# Fitting a minibinder to an NTF2 family protein

A tyrosine on one of the target's loops lies where two binder helices meet, touched by both. The target is a nuclear transport factor 2 (NTF2) family protein from Roseobacteraceae, or possibly one domain of it. Every structure and outcome here is a prediction, with no measured affinity behind it.

Target: MMALFKGLGAKATAAGVGFAMLVAAHSAAADEVSDAKGLVESFYTNLIAENYPPMINMFMPAATAVYTTKYGYGIPDDVFNFTAEEVKEYADMEIPEEYLEYFKGYEELGRDFEILDAKKTGDSVTVTGRVTEDYKLETYKGQNIQTDTFVIKFPYEQPLIASYSGVATFK

Starting binder, 69 residues in three helices: MSRRELKKKRIQEQMESKFQRILDFFEKRGGKISEKILAHIIFLVRKFYRLFGVFPPVLFKKILKLFRR

Backbone model:
């Protein structure tokens, strides 16, 4: 019967739309957290590989970045501010041969990262991560320990960094 | 000077100001910079050069002199 078939189709469609809306709403929130984690994982993967230009392109144009170094030993903390616009053309430059003497005896030993947390808050996902970067100078071995906070937004359903704050200590 | 050159100059000046403050801290105290502090400064200088394309050679030479003092 056409009426029954259309009635079943409408009921299945209405139930299907309700279920699809519930699944879509749940999936969209989970997708955003997963996408934000994926962006930060990509950021760190590029950081580890010293592939800086893709990292800069992960920022919204107006996004600001703040990098704080805590030296300890009575030395004042150092706060460095920049935007992606300010650094886009100059990232990933090779150190000129004339400066290599200043790095004599210095060596990078390795890098690693860990995602610590990712939570949706309003229209954003806040991701917290940590990276460690090992180095040596002659026989002295040191480590940079950096805890980062990323606020990720989704303009045009694409994850981008809206703000970055990193705090680094060393040992 | 172009907008891009002004932006690089801002990054350069910010970096130089930060390292000058470290240099002043040690010069006022008359102390040597330890291997630990020097190693981390070298790490930062390399990292910021790779990120920003800026290098403070005059300040870095002065810091190295405090280590070798």
């Amino acid at each position: 019967m056409m009426a029954l078939f259309k009635g079943l189709g409408a009921k299945a469609t209405a139930a299907g739309v309700g279920f699809a809306m519930l699944v879509a709403a749940h999936s969209a929130a989970a997708d955003e957290v997963s996408d934000a984690k994926g962006l930060v994982e990509s950021f760190y993967t590029n950081l580890i590989a010293e592939n800086y230009p893709p990292m800069i392109n992960m920022f919204m144009p107006a996004a600001t970045a703040v990098y704080t170094t805590k030296y300890g030993y009575g030395i004042p903390d150092d706060v460095f501010n920049f935007t992606a616009e300010e650094v886009k053309e100059y990232a990933d430059m090779e150190i000129p041969e004339e400066y290599l003497e200043y790095f004599k005896g210095y060596e990078e030993l390795g890098r690693d990262f860990e995602i610590l947390d990712a939570k949706k808050t309003g229209d954003s996902v806040t991701v917290t991560g940590r990276v460690t970067e090992d180095y040596k100078l002659e026989t002295y071995k040191g480590q940079n320990i950096q805890t980062d906070t990323f606020v990720i937004k989704f303009p045009y359903e694409q994850p981008l960094i809206a703000s970055y704050s990193g705090v680094a200590t060393f040992k | 000077m172009s907008r891009r050159e002004l932006k690089k100059k801002r990054i350069q000046e910010q970096m130089e100001s930060k390292f000058q403050r470290i240099l002043d801290f040690f010069e006022k105290r008359g102390g040597k910079i330890s291997e630990k502090i020097l190693a981390h400064i070298i790490f930062l200088v390399r990292k910021f050069y790779r990120l920003f394309g800026v290098f403070p050679p005059v300040l870095f030479k002065k810091i190295l002199k405090l280590f070798r003092r």

Each step modifies the running best and is compared with it. Replaced positions belong to the binder, and the residues they touch belong to the target unless stated otherwise.

## The central helix and its flanks

What follows from L to E at position 44, where leucine rests against Y71? Computed binding goes up, and this becomes the running best. E44 hydrogen bonds to T69 and Y71, so a polar tip probably suits these hydroxyls better than a purely greasy one.

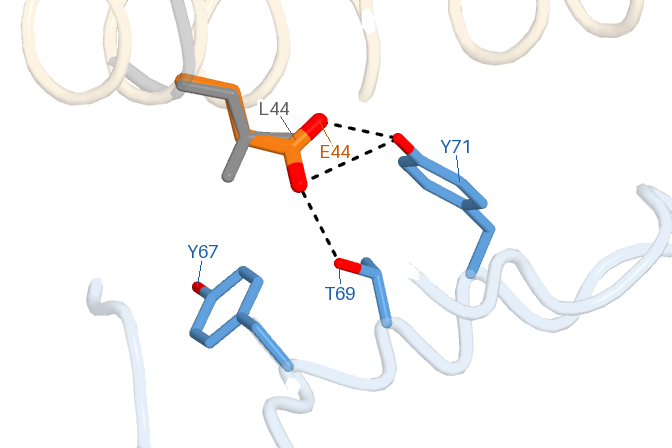
L to E at position 44 near T69 and Y71, with the old side chain gray, the new one orange and target residues blue. These views use one predicted model apiece and draw its polar contacts as dashes; the text goes by what most predictions agree on, which may be fewer bonds.

The binder's I11 touches F80, F82, E86 and V87, its I42 touches F103, Y106 and L137, and its L64 touches Y102. What about I to V at positions 11 and 42, with L to Y at position 64? The prediction holds level. V11 keeps only E86, V42 loses L137, and Y64 stays on Y102. The contacts do not explain why the thinner packing is tolerated.

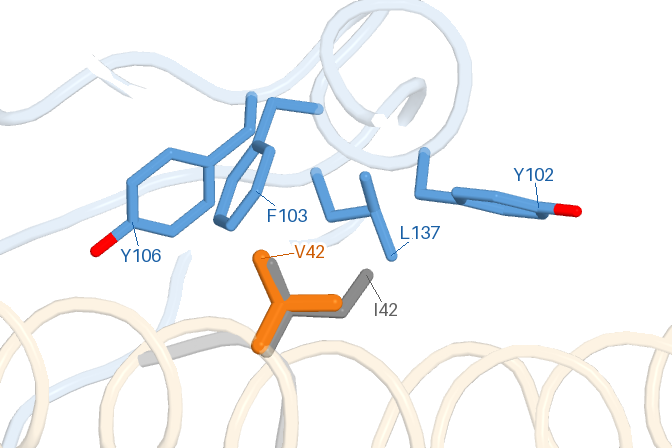
I to V at position 42, with F103, Y106 and L137.

Does F to Y at position 67, which has no lasting target contact, matter? Computed binding is essentially unchanged. The tyrosine finds no partner either, as expected outside the interface.

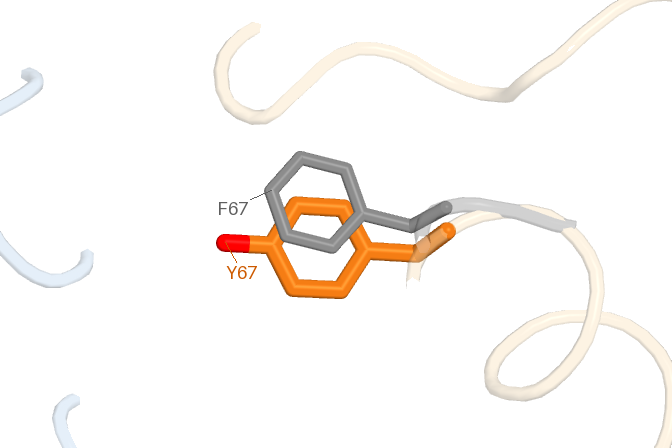
F to Y at position 67, with no target residue close enough to draw.

How do R to M at position 10, K to R at position 47 and F to N at position 48 fare? The old residues bond to N81 and E86, engage Y67, E133 and Q146, and lie against Y67 and F80, respectively. The predicted loss is large. R47 keeps its partners, but M10 only grazes E86 and N48 has no stable contact, making those two the likelier causes.

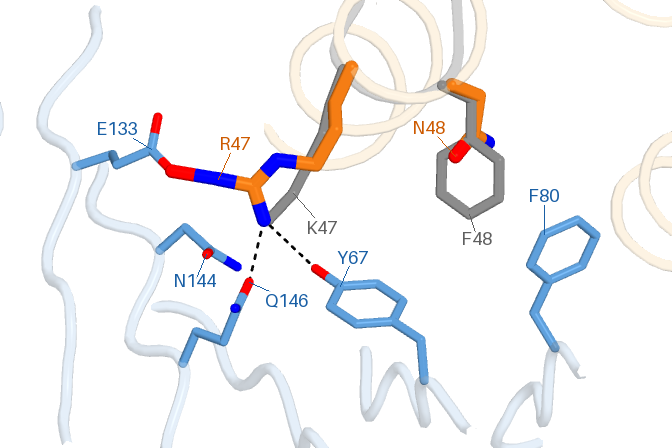
K to R at position 47 and F to N at position 48, with Y67, F80, E133 and Q146.

## The tip of the first helix

The binder's R4 forms a salt bridge with E89 and a hydrogen bond with Y90. What does R to K at position 4 do? It scores about the same. Lysine drops the hydrogen bond but preserves the charge pairing and packing.

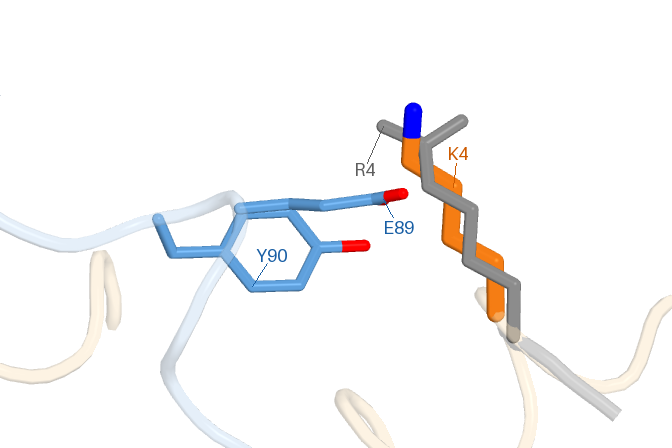
R to K at position 4, with E89 and Y90.

And R to A at position 4, taking away the side chain that meets E89 and Y90? The model again sees little difference. Only a backbone hydrogen bond to Y90 is left, suggesting that the salt bridge contributes little.

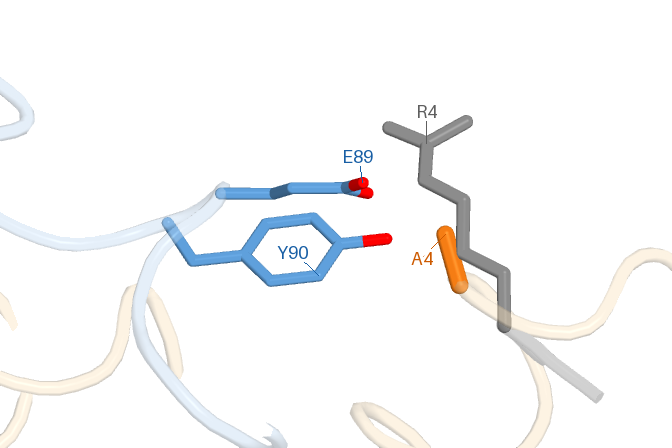
R to A at position 4, with E89 and Y90.

## Loops and rims

What comes of K to S at position 8, A to I at position 39 and Y to S at position 49? The lysine touches Y90, the alanine nestles among Y135, L137 and Y140, and the tyrosine lines the loop from M93 to P96. Computed binding goes down. S8 retains Y90, I39 trades Y140 for K136 and K141, and S49 hardly reaches the loop. Crowding at 39 or lost coverage at 49 could be responsible.

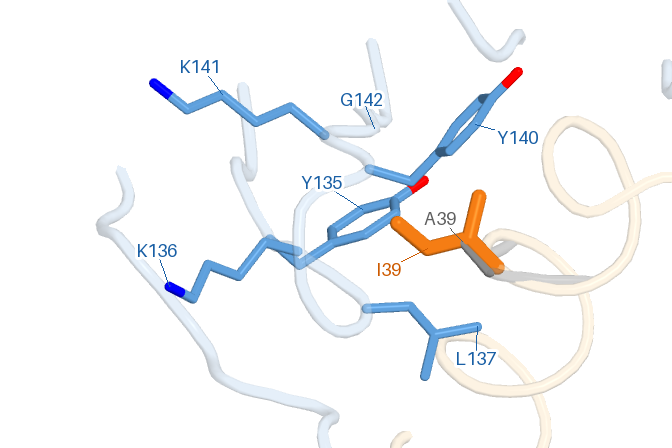
A to I at position 39, with Y135, K136, L137, Y140 and K141.

Position 44 bonds to T69 and Y71, position 55 touches Y99, Y102 and F103, and position 64 touches Y102. What about E to K at 44, F to Y at 55 and L to V at 64? The modelled interaction gets weaker. K44 keeps T69 and pairs with D78 but loses Y71, while V64 retains Y102. Y55 leaves the aromatic cluster for M93 and P96, a plausible but unproven cause.

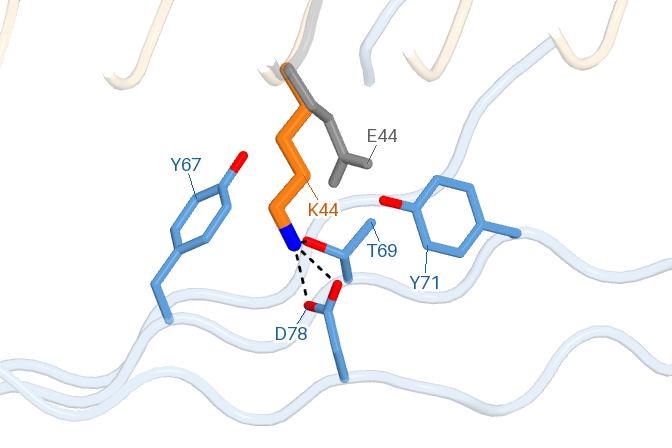
E to K at position 44, with T69, Y71 and D78.

How does the binder take R to F at position 10, F to M at position 25 and F to I at position 52? These bond to N81 and E86, cover G74 to P76, and contact F80, F82 and V87, respectively. It scores far below the running best. M25 loses P76, I52 loses F82, and F10 merely brushes N81. Losing the arginine's polar bonds is a suspect again, though never tested alone.

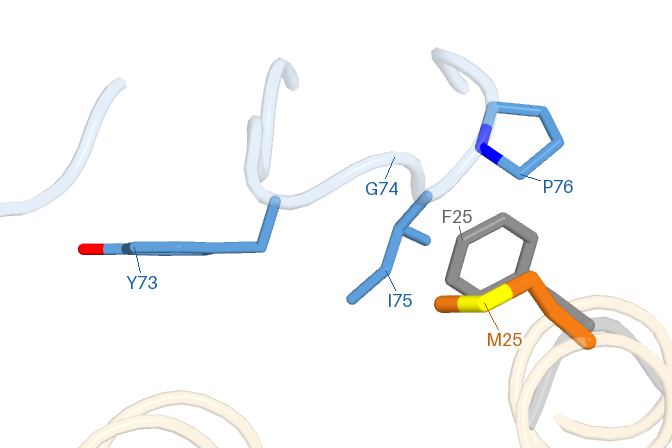
F to M at position 25, with G74, I75 and P76.

What about F to Y at position 25, A to P at position 39 and Y to R at position 49? The originals sit on G74 to P76, on Y135, L137 and Y140, and on M93 to P96. The design is less likely to bind, by the model. Y25 adds a hydrogen bond to the G74 backbone. P39 keeps its neighbors but may strain the helix, and R49 bonds to the M93 backbone while giving up E94 and P96.

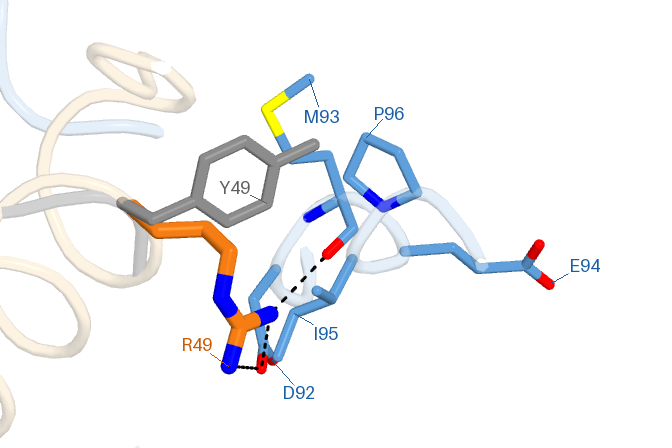
Y to R at position 49, with the loop from D92 to P96.

## Across the aromatic face

The binder's I37 touches Y73 and I75, its R46 pairs with E50 and E108, and its F48 meets Y67 and F80. What follows from I to A at position 37, R to Q at position 46 and F to I at position 48? Computed binding falls sharply. A37 and I48 make only glancing contact, and Q46 lies on F103 and Y106 without salt bridges. Any of these losses could contribute.

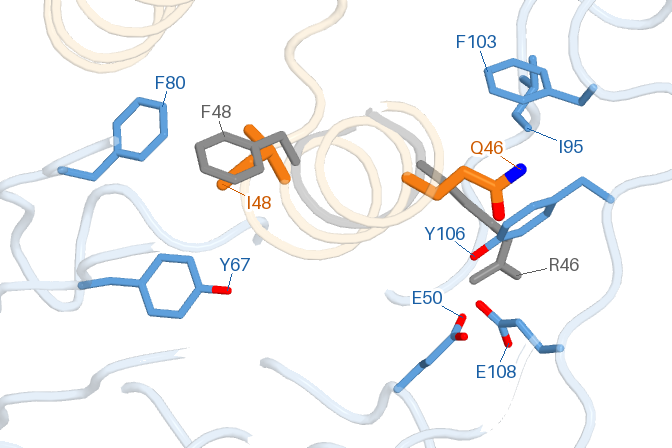
R to Q at position 46 and F to I at position 48, with E50, Y67, F80, F103 and E108.

Do R to K at position 4, E to I at position 35 and K to R at position 61 shift anything? The originals touch E89 and Y90, L137 and Y140, and Y102, respectively. There is no clear predicted change. K4 only leans on E89, I35 adds E138, and R61 hydrogen bonds to Y102. These peripheral positions seem permissive.

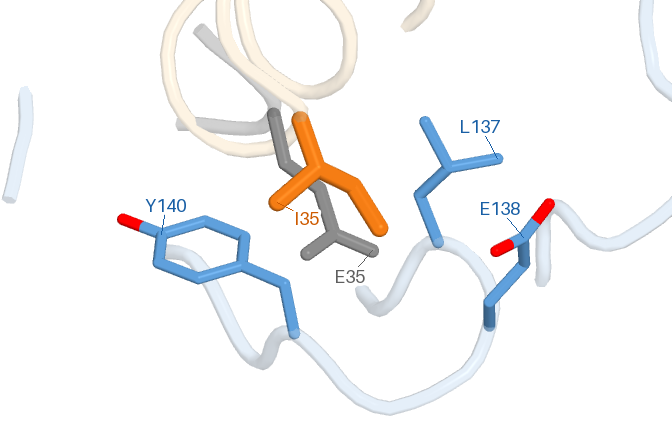
E to I at position 35, with L137, E138 and Y140.

Position 8 touches Y90, position 48 touches Y67 and F80, and position 61 touches Y102. What about K to P at 8, F to L at 48 and K to R at 61? The result is a predicted loss. P8 keeps Y90 but may disturb its helix, and L48 scarcely reaches F80. R61 bonds to Y102 as in the previous, neutral step, so it is a less likely cause.

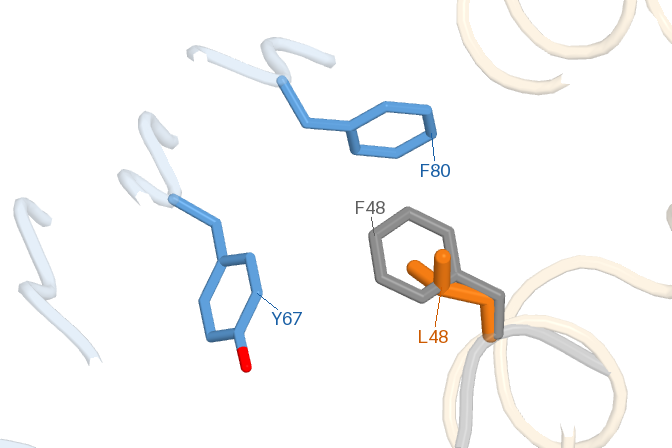
F to L at position 48, with Y67 and F80.

What happens with R to H at position 4, K to W at position 18 and F to H at position 43? The arginine meets E89 and Y90, the lysine bonds to T69 and D78, and the phenylalanine sits among Y106, E133, Y135 and N144. The modelled interaction weakens. H4 hydrogen bonds to E89, W18 swaps polar bonds for packing on Y71, D78 and F80, and H43 bonds to Y106 and E133 but loses N144. Since position 4 tolerates even alanine, suspicion falls on the other two.

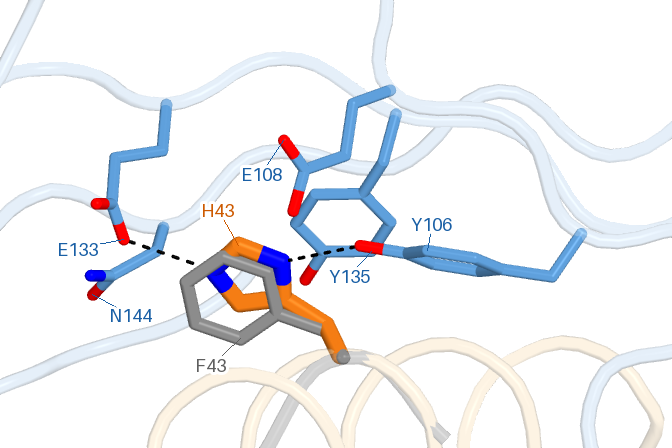
F to H at position 43, with Y106, E133, Y135 and N144.

What does F to Y at position 48, against Y67 and F80, do alone? It scores level with the running best. Tyrosine loses Y67 but stays on F80. Designs with N, I or L here all score lower, hinting that a ring matters, although each carries other replacements.

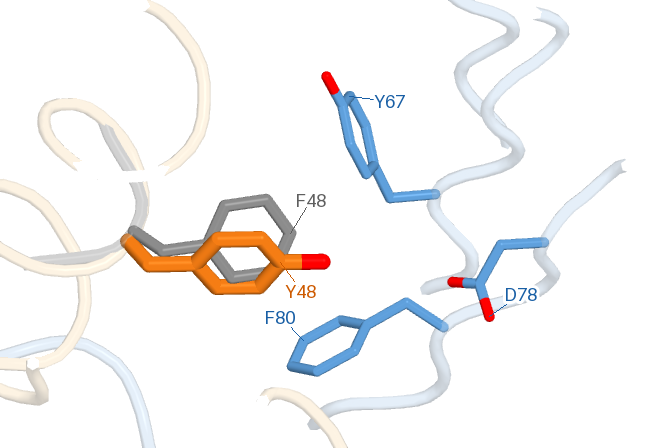
F to Y at position 48, with Y67 and F80.

## Polar contacts along the strands

Position 38 touches L137, position 44 bonds to T69 and Y71, and position 52 contacts F80, F82 and V87. How do L to M at 38, E to K at 44 and F to L at 52 fare? Computed binding barely moves. M38 and L52 keep their partners, and K44 bonds to both hydroxyls and pairs with D78. Hydrogen bonding may matter more at 44 than the sign of the charge.

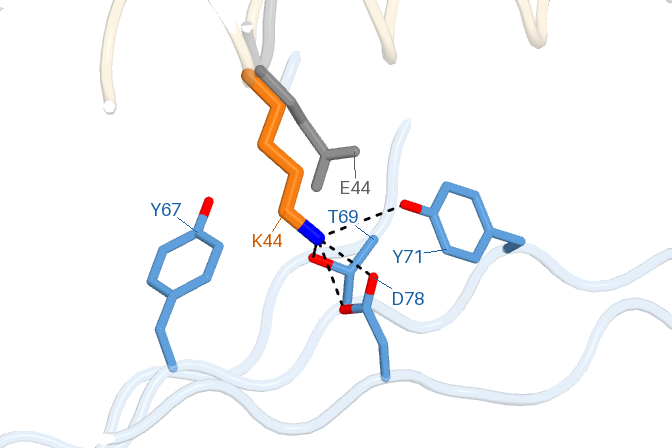
E to K at position 44, with T69, Y71 and D78.

What about Q to T at position 14, H to D at position 40 and L to D at position 51? The glutamine meets F80 and N81, the histidine Y71, Y135 and F170, and the leucine Y52. The design is much less likely to bind, by the model. T14 loses N81, D40 bonds to Y73 and Y135 but leaves Y71, and D51 bonds to Y52 and R111. These bonds may not repay the cost of stripping water from the new charges.

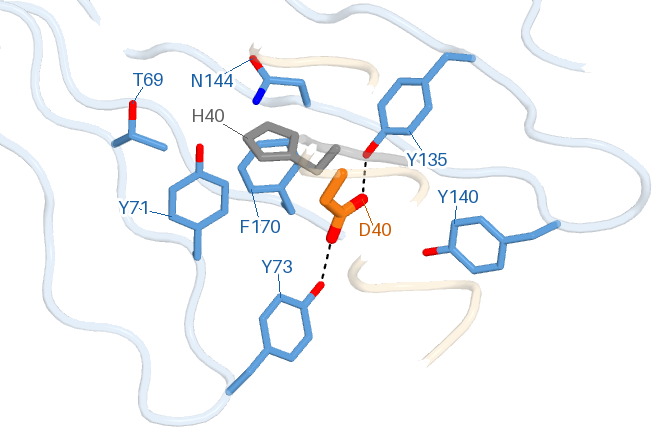
H to D at position 40, with Y71, Y73, Y135 and F170.

The binder's K7 pairs with E85, its R21 pairs with D78, and its F60 touches Y102. What comes of K to R at position 7, R to K at position 21 and F to L at position 60? A predicted gain makes this the running best, and all three carry forward. R7 pairs with E89 instead, K21 keeps D78 and adds a bond to the D77 backbone, and L60 stays on Y102. Better-placed charges may help, but no single replacement can be credited.

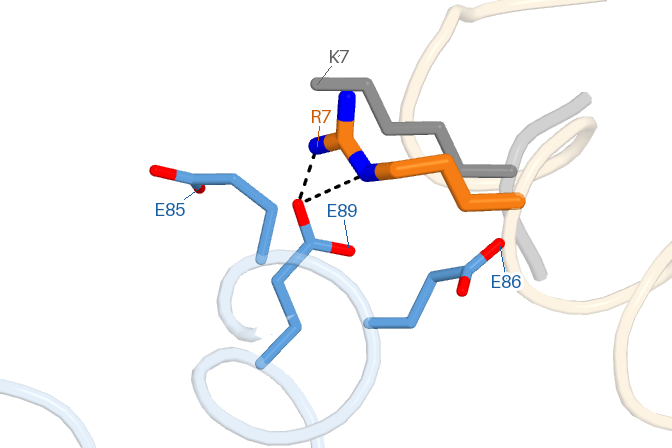
K to R at position 7, with E85, E86 and E89.

What does E to A at position 44 do, where glutamate bonds to T69 and Y71? Computed binding drops steeply. Alanine only skims Y71 and cannot bond to either hydroxyl, supporting the inference that this position needs a long polar side chain.

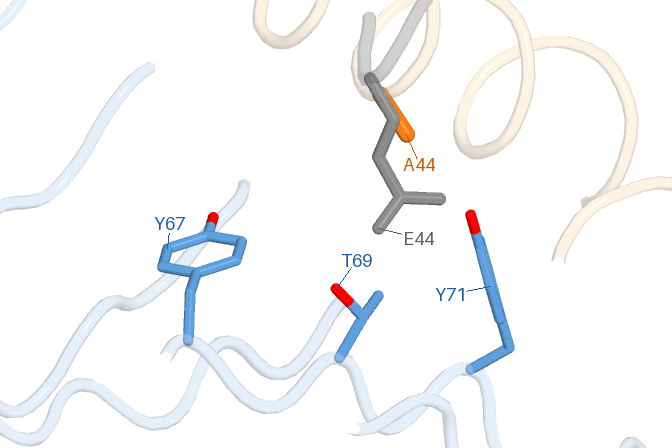
E to A at position 44, with T69 and Y71.

## What this target wants from a binder

The best design combines L to E at position 44, K to R at position 7, R to K at position 21 and F to L at position 60. It scores far above the start, with a confidently predicted interface.

Best binder: MSRRELRKKRIQEQMESKFQKILDFFEKRGGKISEKILAHIIFEVRKFYRLFGVFPPVLLKKILKLFRR

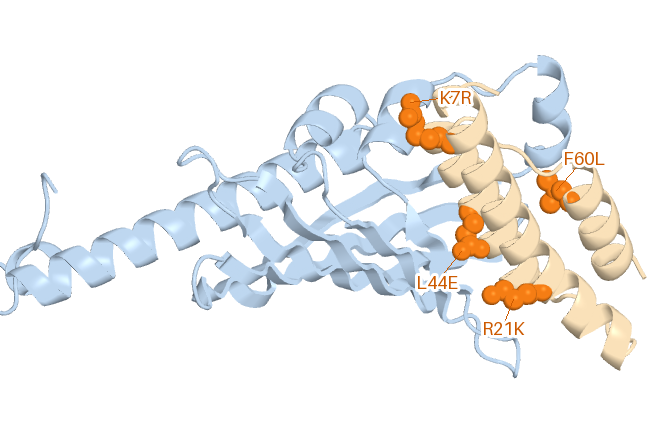
The final complex, with the target pale blue, the binder pale orange and side chains that differ from the start as orange spheres.

The predictions most clearly favor a long polar side chain at binder position 44, reaching the target's T69 and Y71. Glutamate works, lysine can be tolerated, leucine scores lower and alanine far lower.

Evidence elsewhere comes mostly from combined replacements and is less certain. It favors rings at binder positions 40, 43, 48, 49 and 55 against the target's aromatic residues and its M93 to P96 loop, with alanine at 39 and a sizeable hydrophobic residue at 52. It also favors positive side chains at 7, 10, 18, 21 and 46, facing the target's acids. Positions 4, 35, 61 and 67 appear flexible.

The predictions discourage shrinking the side chains at 44, 48 or 49, removing the arginines at 10 or 46, putting aspartate at 40 and 51, and introducing proline into the contacting helices.